# Antibody Fv mutations at the surface of a YtoQ family protein

The binder covered a polar patch on a YtoQ family protein from Oceanospirillaceae, comprising the end of a helix, the following loop and a stretch near the C terminus. All structures and binding changes described here came from computation, not experiment.

Target sequence: MRYTVYLSGEIHTDWRDKIKKAINQNGLPIDVLTPNTDHDSSDGCATEILGPEEKNFWTDHKSAKMNTMRHMTAIKRADIVIVRFGDKYRQWNAAFDAGFAIANGKSLIVEHAPELTHPLKEIDACAHAVAENTEQVIETLKYLCLDY

Starting Fv: VH: DVQLQESGPSLVKPSQTLSLTCSVTGDSIRRNLWSWIRKFPGNRLEYMGYVMLNGRAKYNPSLKSRISITRDTSKNQYYLDLNSVTTEDTATYYCANHDLDYWGQGTLVTVSA VL: DIVLTQSPATLSVTPGNSVSLSCRASQSINNDLHWYQQKSHESPRLLIKYAKTLMSGIPSRFSGSGSGTDFTLSINSVETEDFGMYFCQQDKTNIFTFGGGTKLEIK

Binder residues are marked HC (heavy chain) or LC (light chain), and unmarked residues belong to the target. Numbering is sequential along each chain. Each variant was built on and compared with the baseline, the best design up to that point.

## HC Y to S at position 50

HC Y50, in CDR-H2, formed a hydrogen bond to the backbone of target Q25. Mutation to serine gave a large predicted loss. The complex could not be modelled reliably, but serine's hydroxyl probably sat too close to its own backbone to reach Q25.

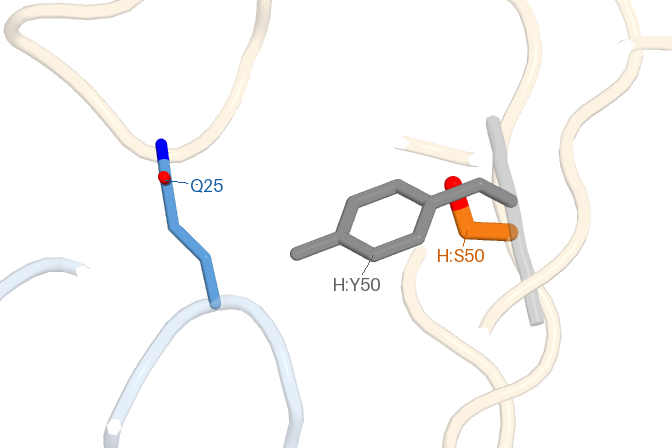
HC Y to S at position 50 near Q25, with the old side chain gray, the new one orange and target residues blue. Throughout, dashed lines are the polar contacts of just the one model drawn; the description keeps to bonds found in a majority of the models.

## HC L to V at position 53 and LC D to E at position 91

HC L53 lay against N26 and K142 and shared a backbone hydrogen bond with N26, while LC D91, in CDR-L3, had no persistent target contact. The variant was expected to be a much weaker binder. Its placement was uncertain, and neither the shorter, branched valine nor the longer glutamate could be singled out as the cause.

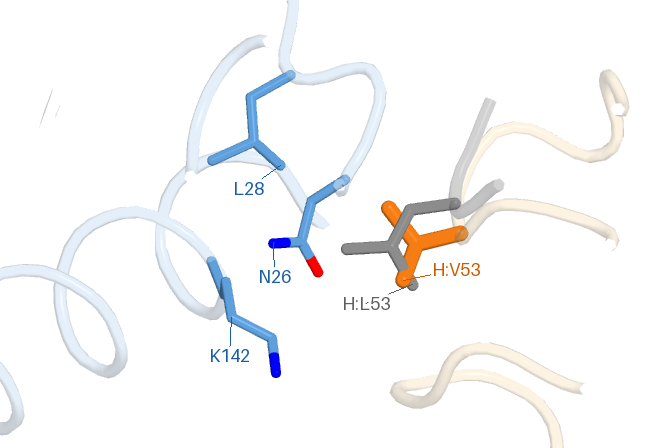
HC L to V at position 53, with target N26, L28 and K142.

## HC L to M at position 33 and HC K to L at position 58

HC L33, in CDR-H1, rested against N26, and HC K58, in CDR-H2, touched and hydrogen-bonded to N24. Together the mutations were predicted to impair binding. No dependable model emerged. Leucine's side chain cannot donate a hydrogen bond, which may have mattered, although methionine could also have contributed.

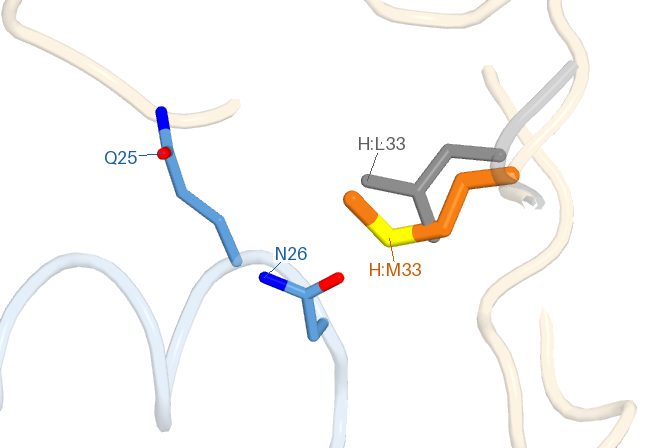
HC L to M at position 33, with target Q25 and N26.

## LC D to S at position 32

LC D32, in CDR-L1, made no lasting contact with the target. Serine left predicted binding essentially unchanged, so the starting design remained the baseline. The new residue was likewise unengaged, and LC K92 lost its backbone hydrogen bond to K21. The negative charge seemed dispensable in this setting.

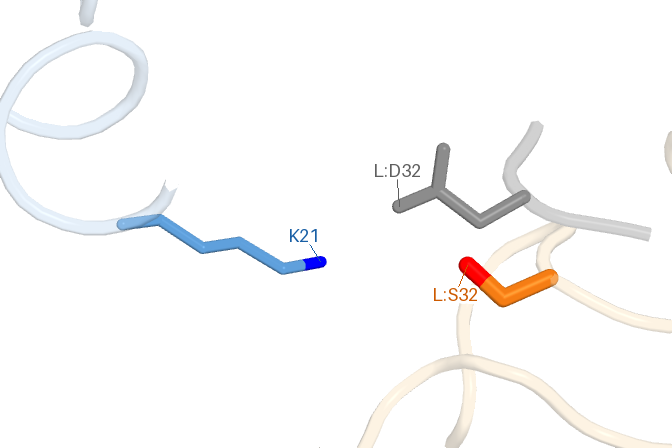
LC D to S at position 32, with target K21.

## HC L to K at position 53 and LC N to H at position 94

HC L53 contacted N26 and K142, while LC N94, in CDR-L3, hydrogen-bonded to N24 and leaned on Q25. A large loss was predicted for the pair. The binding geometry was unresolved. Lysine might have been repelled by K142, or histidine might have fitted poorly beside N24, but the effects were not separated.

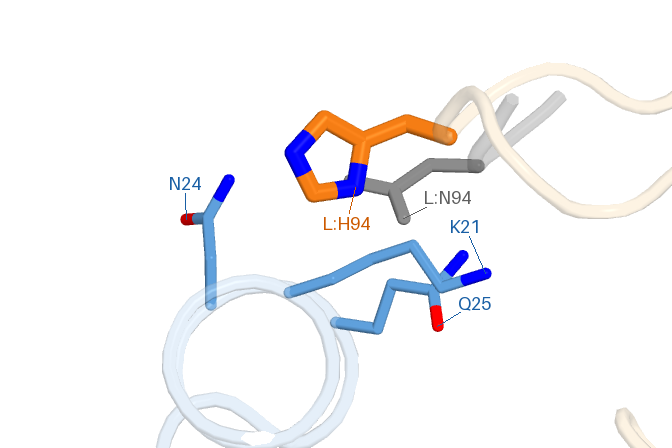
LC N to H at position 94, with target K21, N24 and Q25.

## HC K to R at position 58

HC K58 lay against N24 and formed a hydrogen bond with it. With arginine, the variant was expected to bind about as well as the baseline, and it was not retained. HC R58 kept those contacts and added a hydrogen bond to the N24 backbone. LC D32 gained a salt bridge with K21, while LC N94 lost its packing against Q25, so the changes may have offset one another.

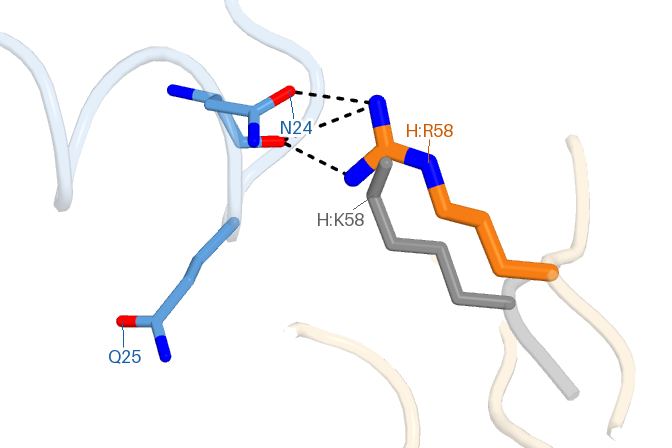
HC K to R at position 58, with target N24 and Q25.

## HC Y to N at position 50

Asparagine replaced the tyrosine that bonded to the Q25 backbone. This mutation was predicted to impair binding severely. As with serine, no trustworthy arrangement was found, suggesting that a polar group on a short side chain was insufficient here.

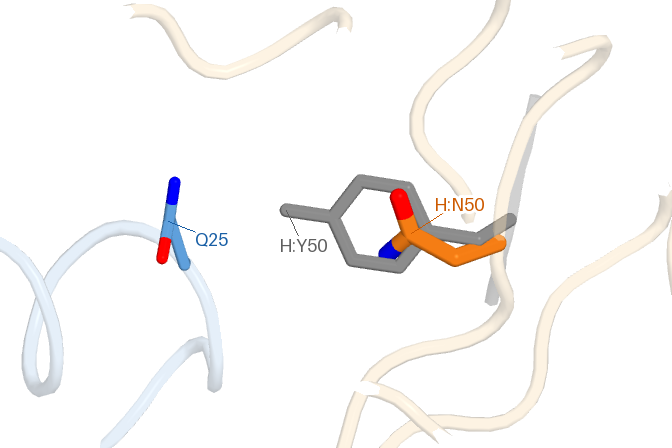
HC Y to N at position 50, with target Q25.

## HC L to A at position 33 and LC K to R at position 92

HC L33 rested against N26, and LC K92, in CDR-L3, had a backbone hydrogen bond to K21. The variant was expected to be a much stronger binder and became the baseline.

HC A33 only grazed N26, while LC R92 formed a salt bridge with D17. New hydrogen bonds joined HC N32 to K142 and LC N31 to K18, although LC D32 came close to the like-charged D17. HC K58 lost its bond to N24, and packing of HC N54 against G27 and LC N94 against Q25 disappeared. The smaller alanine may have let the Fv resettle while arginine secured the helix, but neither mutation was tested alone.

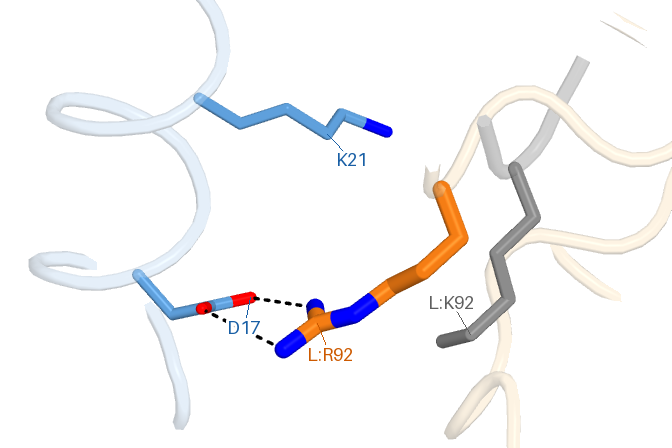
LC K to R at position 92, with target D17 and K21.

## HC N to H at position 54

HC N54, in CDR-H2, hydrogen-bonded to the G27 backbone. Histidine brought no appreciable predicted change and was not kept. It bonded to the C145 backbone instead, apparently trading one polar contact for another of similar value.

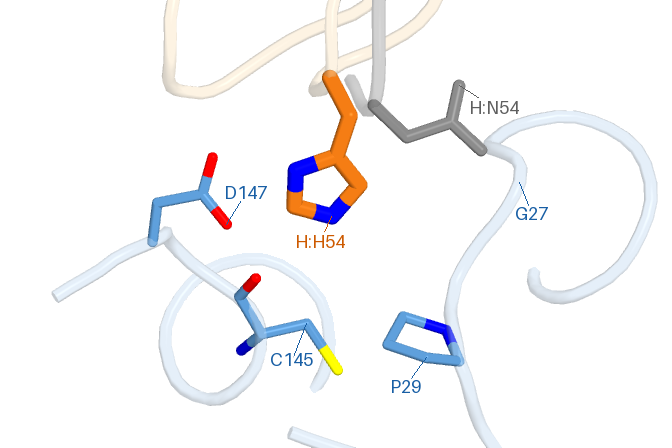
HC N to H at position 54, with target G27, P29, C145 and D147.

## HC Y to Q at position 50

In the current baseline, HC Y50 both lay against Q25 and bonded to its backbone. Glutamine produced a predicted loss. It preserved the hydrogen bond but not the packing, and new contacts of HC L53 with L28 and HC H98 with N26 did not compensate. Alongside the serine and asparagine variants, this suggested that both tyrosine's reach and its ring mattered.

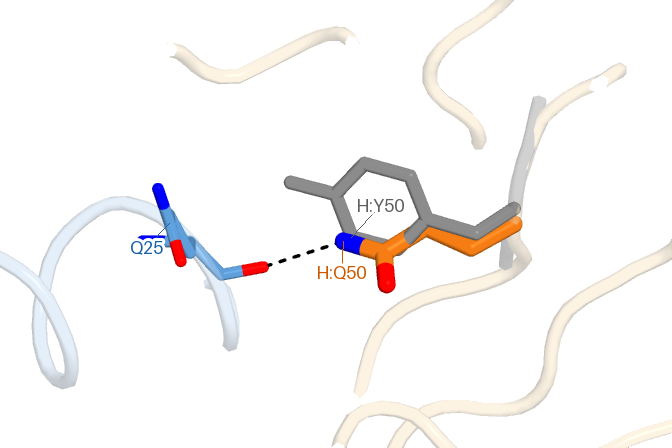
HC Y to Q at position 50, with target Q25.

## HC Y to Q at position 50 and LC N to Q at position 31

HC Y50 engaged Q25, while LC N31, in CDR-L1, hydrogen-bonded to K18. The double mutation was predicted to impair binding greatly. HC Q50 again kept only the backbone bond, and HC L53 again reached L28. LC Q31 had no stable partner, and packing of LC D32 against K21 and LC Y50 against K18 was lost. Since the predicted loss exceeded that of HC Q50 alone, the longer amide at LC position 31 probably disturbed contact with the helix.

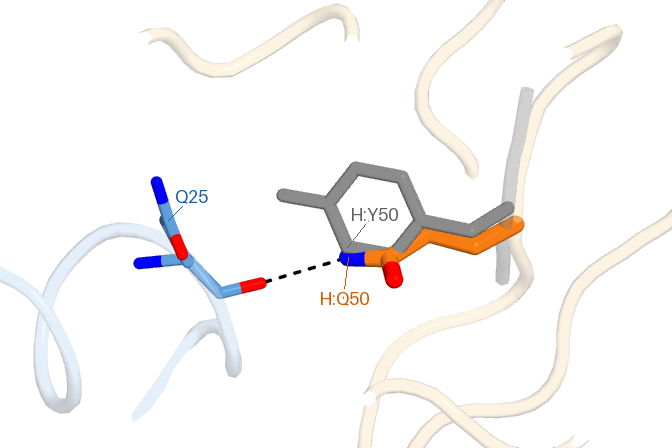
HC Y to Q at position 50 in the double variant, with target Q25.

## HC M to S at position 52

HC M52, in CDR-H2, lay across Q25 and N26. The serine variant was expected to be a far weaker binder. HC S52 merely brushed Q25, N26 and G27. Methionine's long, flexible side chain probably filled space over the helix end that serine left open.

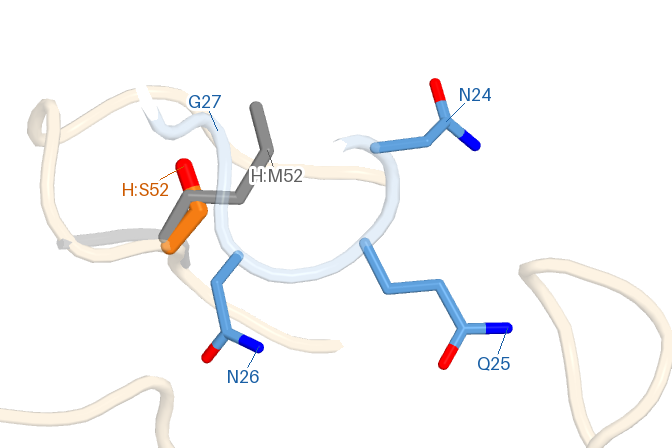
HC M to S at position 52, with target N24, Q25, N26 and G27.

## HC K to R at position 58, with HC A33 and LC R92 present

In this baseline, HC K58 had no sustained contact with the target. Arginine gave a predicted gain and was carried forward. HC R58 formed hydrogen bonds to N24, including one to its backbone. The same mutation had been neutral when lysine already bonded to N24, so the benefit here plausibly came from arginine's longer reach and multiple donors restoring a missing contact.

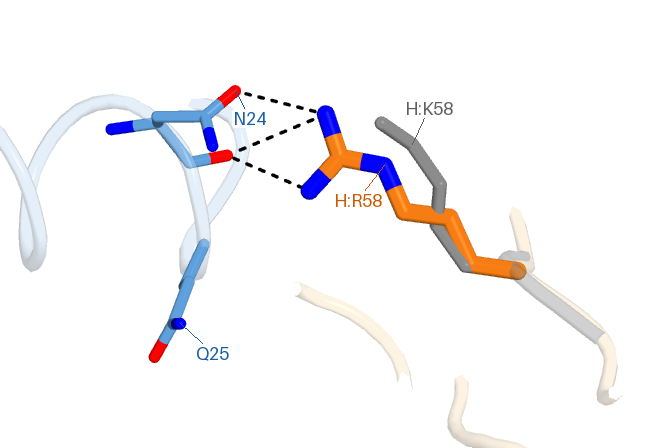
HC K to R at position 58 in the HC A33, LC R92 background, with target N24 and Q25.

## HC L to F at position 53

HC L53 sat against N26 and K142. Phenylalanine led to a large predicted loss. The ring retained both contacts and also touched L28, but HC N54 lost its bond to the G27 backbone. The added bulk may have displaced CDR-H2. With the paired valine and lysine variants, this was consistent with a site suited to leucine's shape.

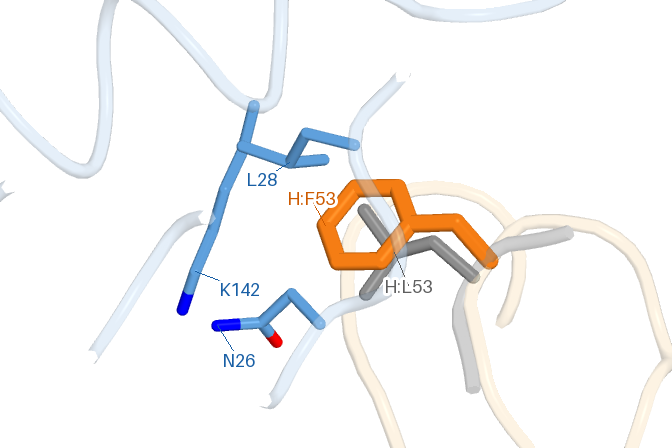
HC L to F at position 53, with target N26, L28 and K142.

## HC R to D at position 31 and HC R to L at position 58

HC R31, in CDR-H1, rested against L146, and HC R58 hydrogen-bonded to N24. These mutations were predicted to impair binding sharply. HC D31 still touched L146, but HC L58 lost hold of the target, and the bond from HC N54 to G27 disappeared. Losing the N24 bonds was a likely factor, though the charge reversal at HC position 31 may also have contributed.

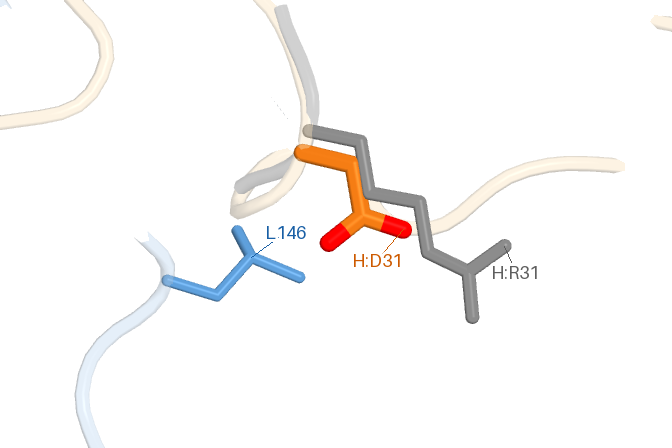
HC R to D at position 31, with target L146.

## LC Y to L at position 50

LC Y50, in CDR-L2, lay against K18. The leucine variant was expected to bind much like the baseline and was not adopted. LC L50 scarcely reached K18, while LC D91 gained a backbone hydrogen bond to K21. The ring's contact therefore seemed minor or replaceable.

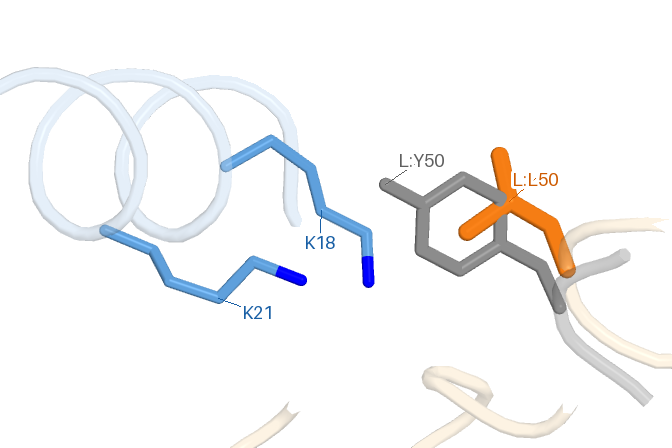
LC Y to L at position 50, with target K18 and K21.

## The resulting design and the target's preferences

The best design carried HC L to A at position 33, HC K to R at position 58 and LC K to R at position 92. It was expected to be a much stronger binder than the starting Fv, and its interface was modelled with confidence.

Final Fv: VH: DVQLQESGPSLVKPSQTLSLTCSVTGDSIRRNAWSWIRKFPGNRLEYMGYVMLNGRARYNPSLKSRISITRDTSKNQYYLDLNSVTTEDTATYYCANHDLDYWGQGTLVTVSA VL: DIVLTQSPATLSVTPGNSVSLSCRASQSINNDLHWYQQKSHESPRLLIKYAKTLMSGIPSRFSGSGSGTDFTLSINSVETEDFGMYFCQQDRTNIFTFGGGTKLEIK

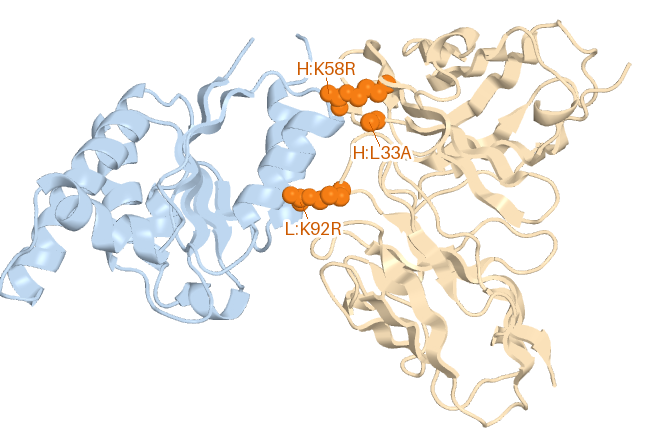
The whole final complex, with the target pale blue, the binder pale orange and side chains that differ from the start as orange spheres.

The predictions favored close coverage of target N24 to G27 by CDR-H2: tyrosine at HC 50 to touch Q25 and bond to its backbone, methionine at HC 52 across Q25 and N26, and leucine at HC 53 against N26 and K142. Arginine at HC 58 supplied hydrogen bonds to N24 once lysine no longer did. HC H98 and LC T93 also engaged Q25, and LC N94 bonded to N24.

Along the charged helix, the favored design had complementary partners: LC R92 for D17, LC N31 for K18, and LC D32 and D91 for K21. Arginine at LC 92 was supported only together with alanine at HC 33. Near the C terminus, HC N32 bonded to K142 and HC R31 touched L146.

HC 54 tolerated histidine and LC 50 tolerated leucine, as LC 32 did serine in the starting design. The predictions argued against smaller polar residues at HC 50 and 52, phenylalanine at HC 53 and, on evidence from paired mutations, glutamine at LC 31 and leucine at HC 58.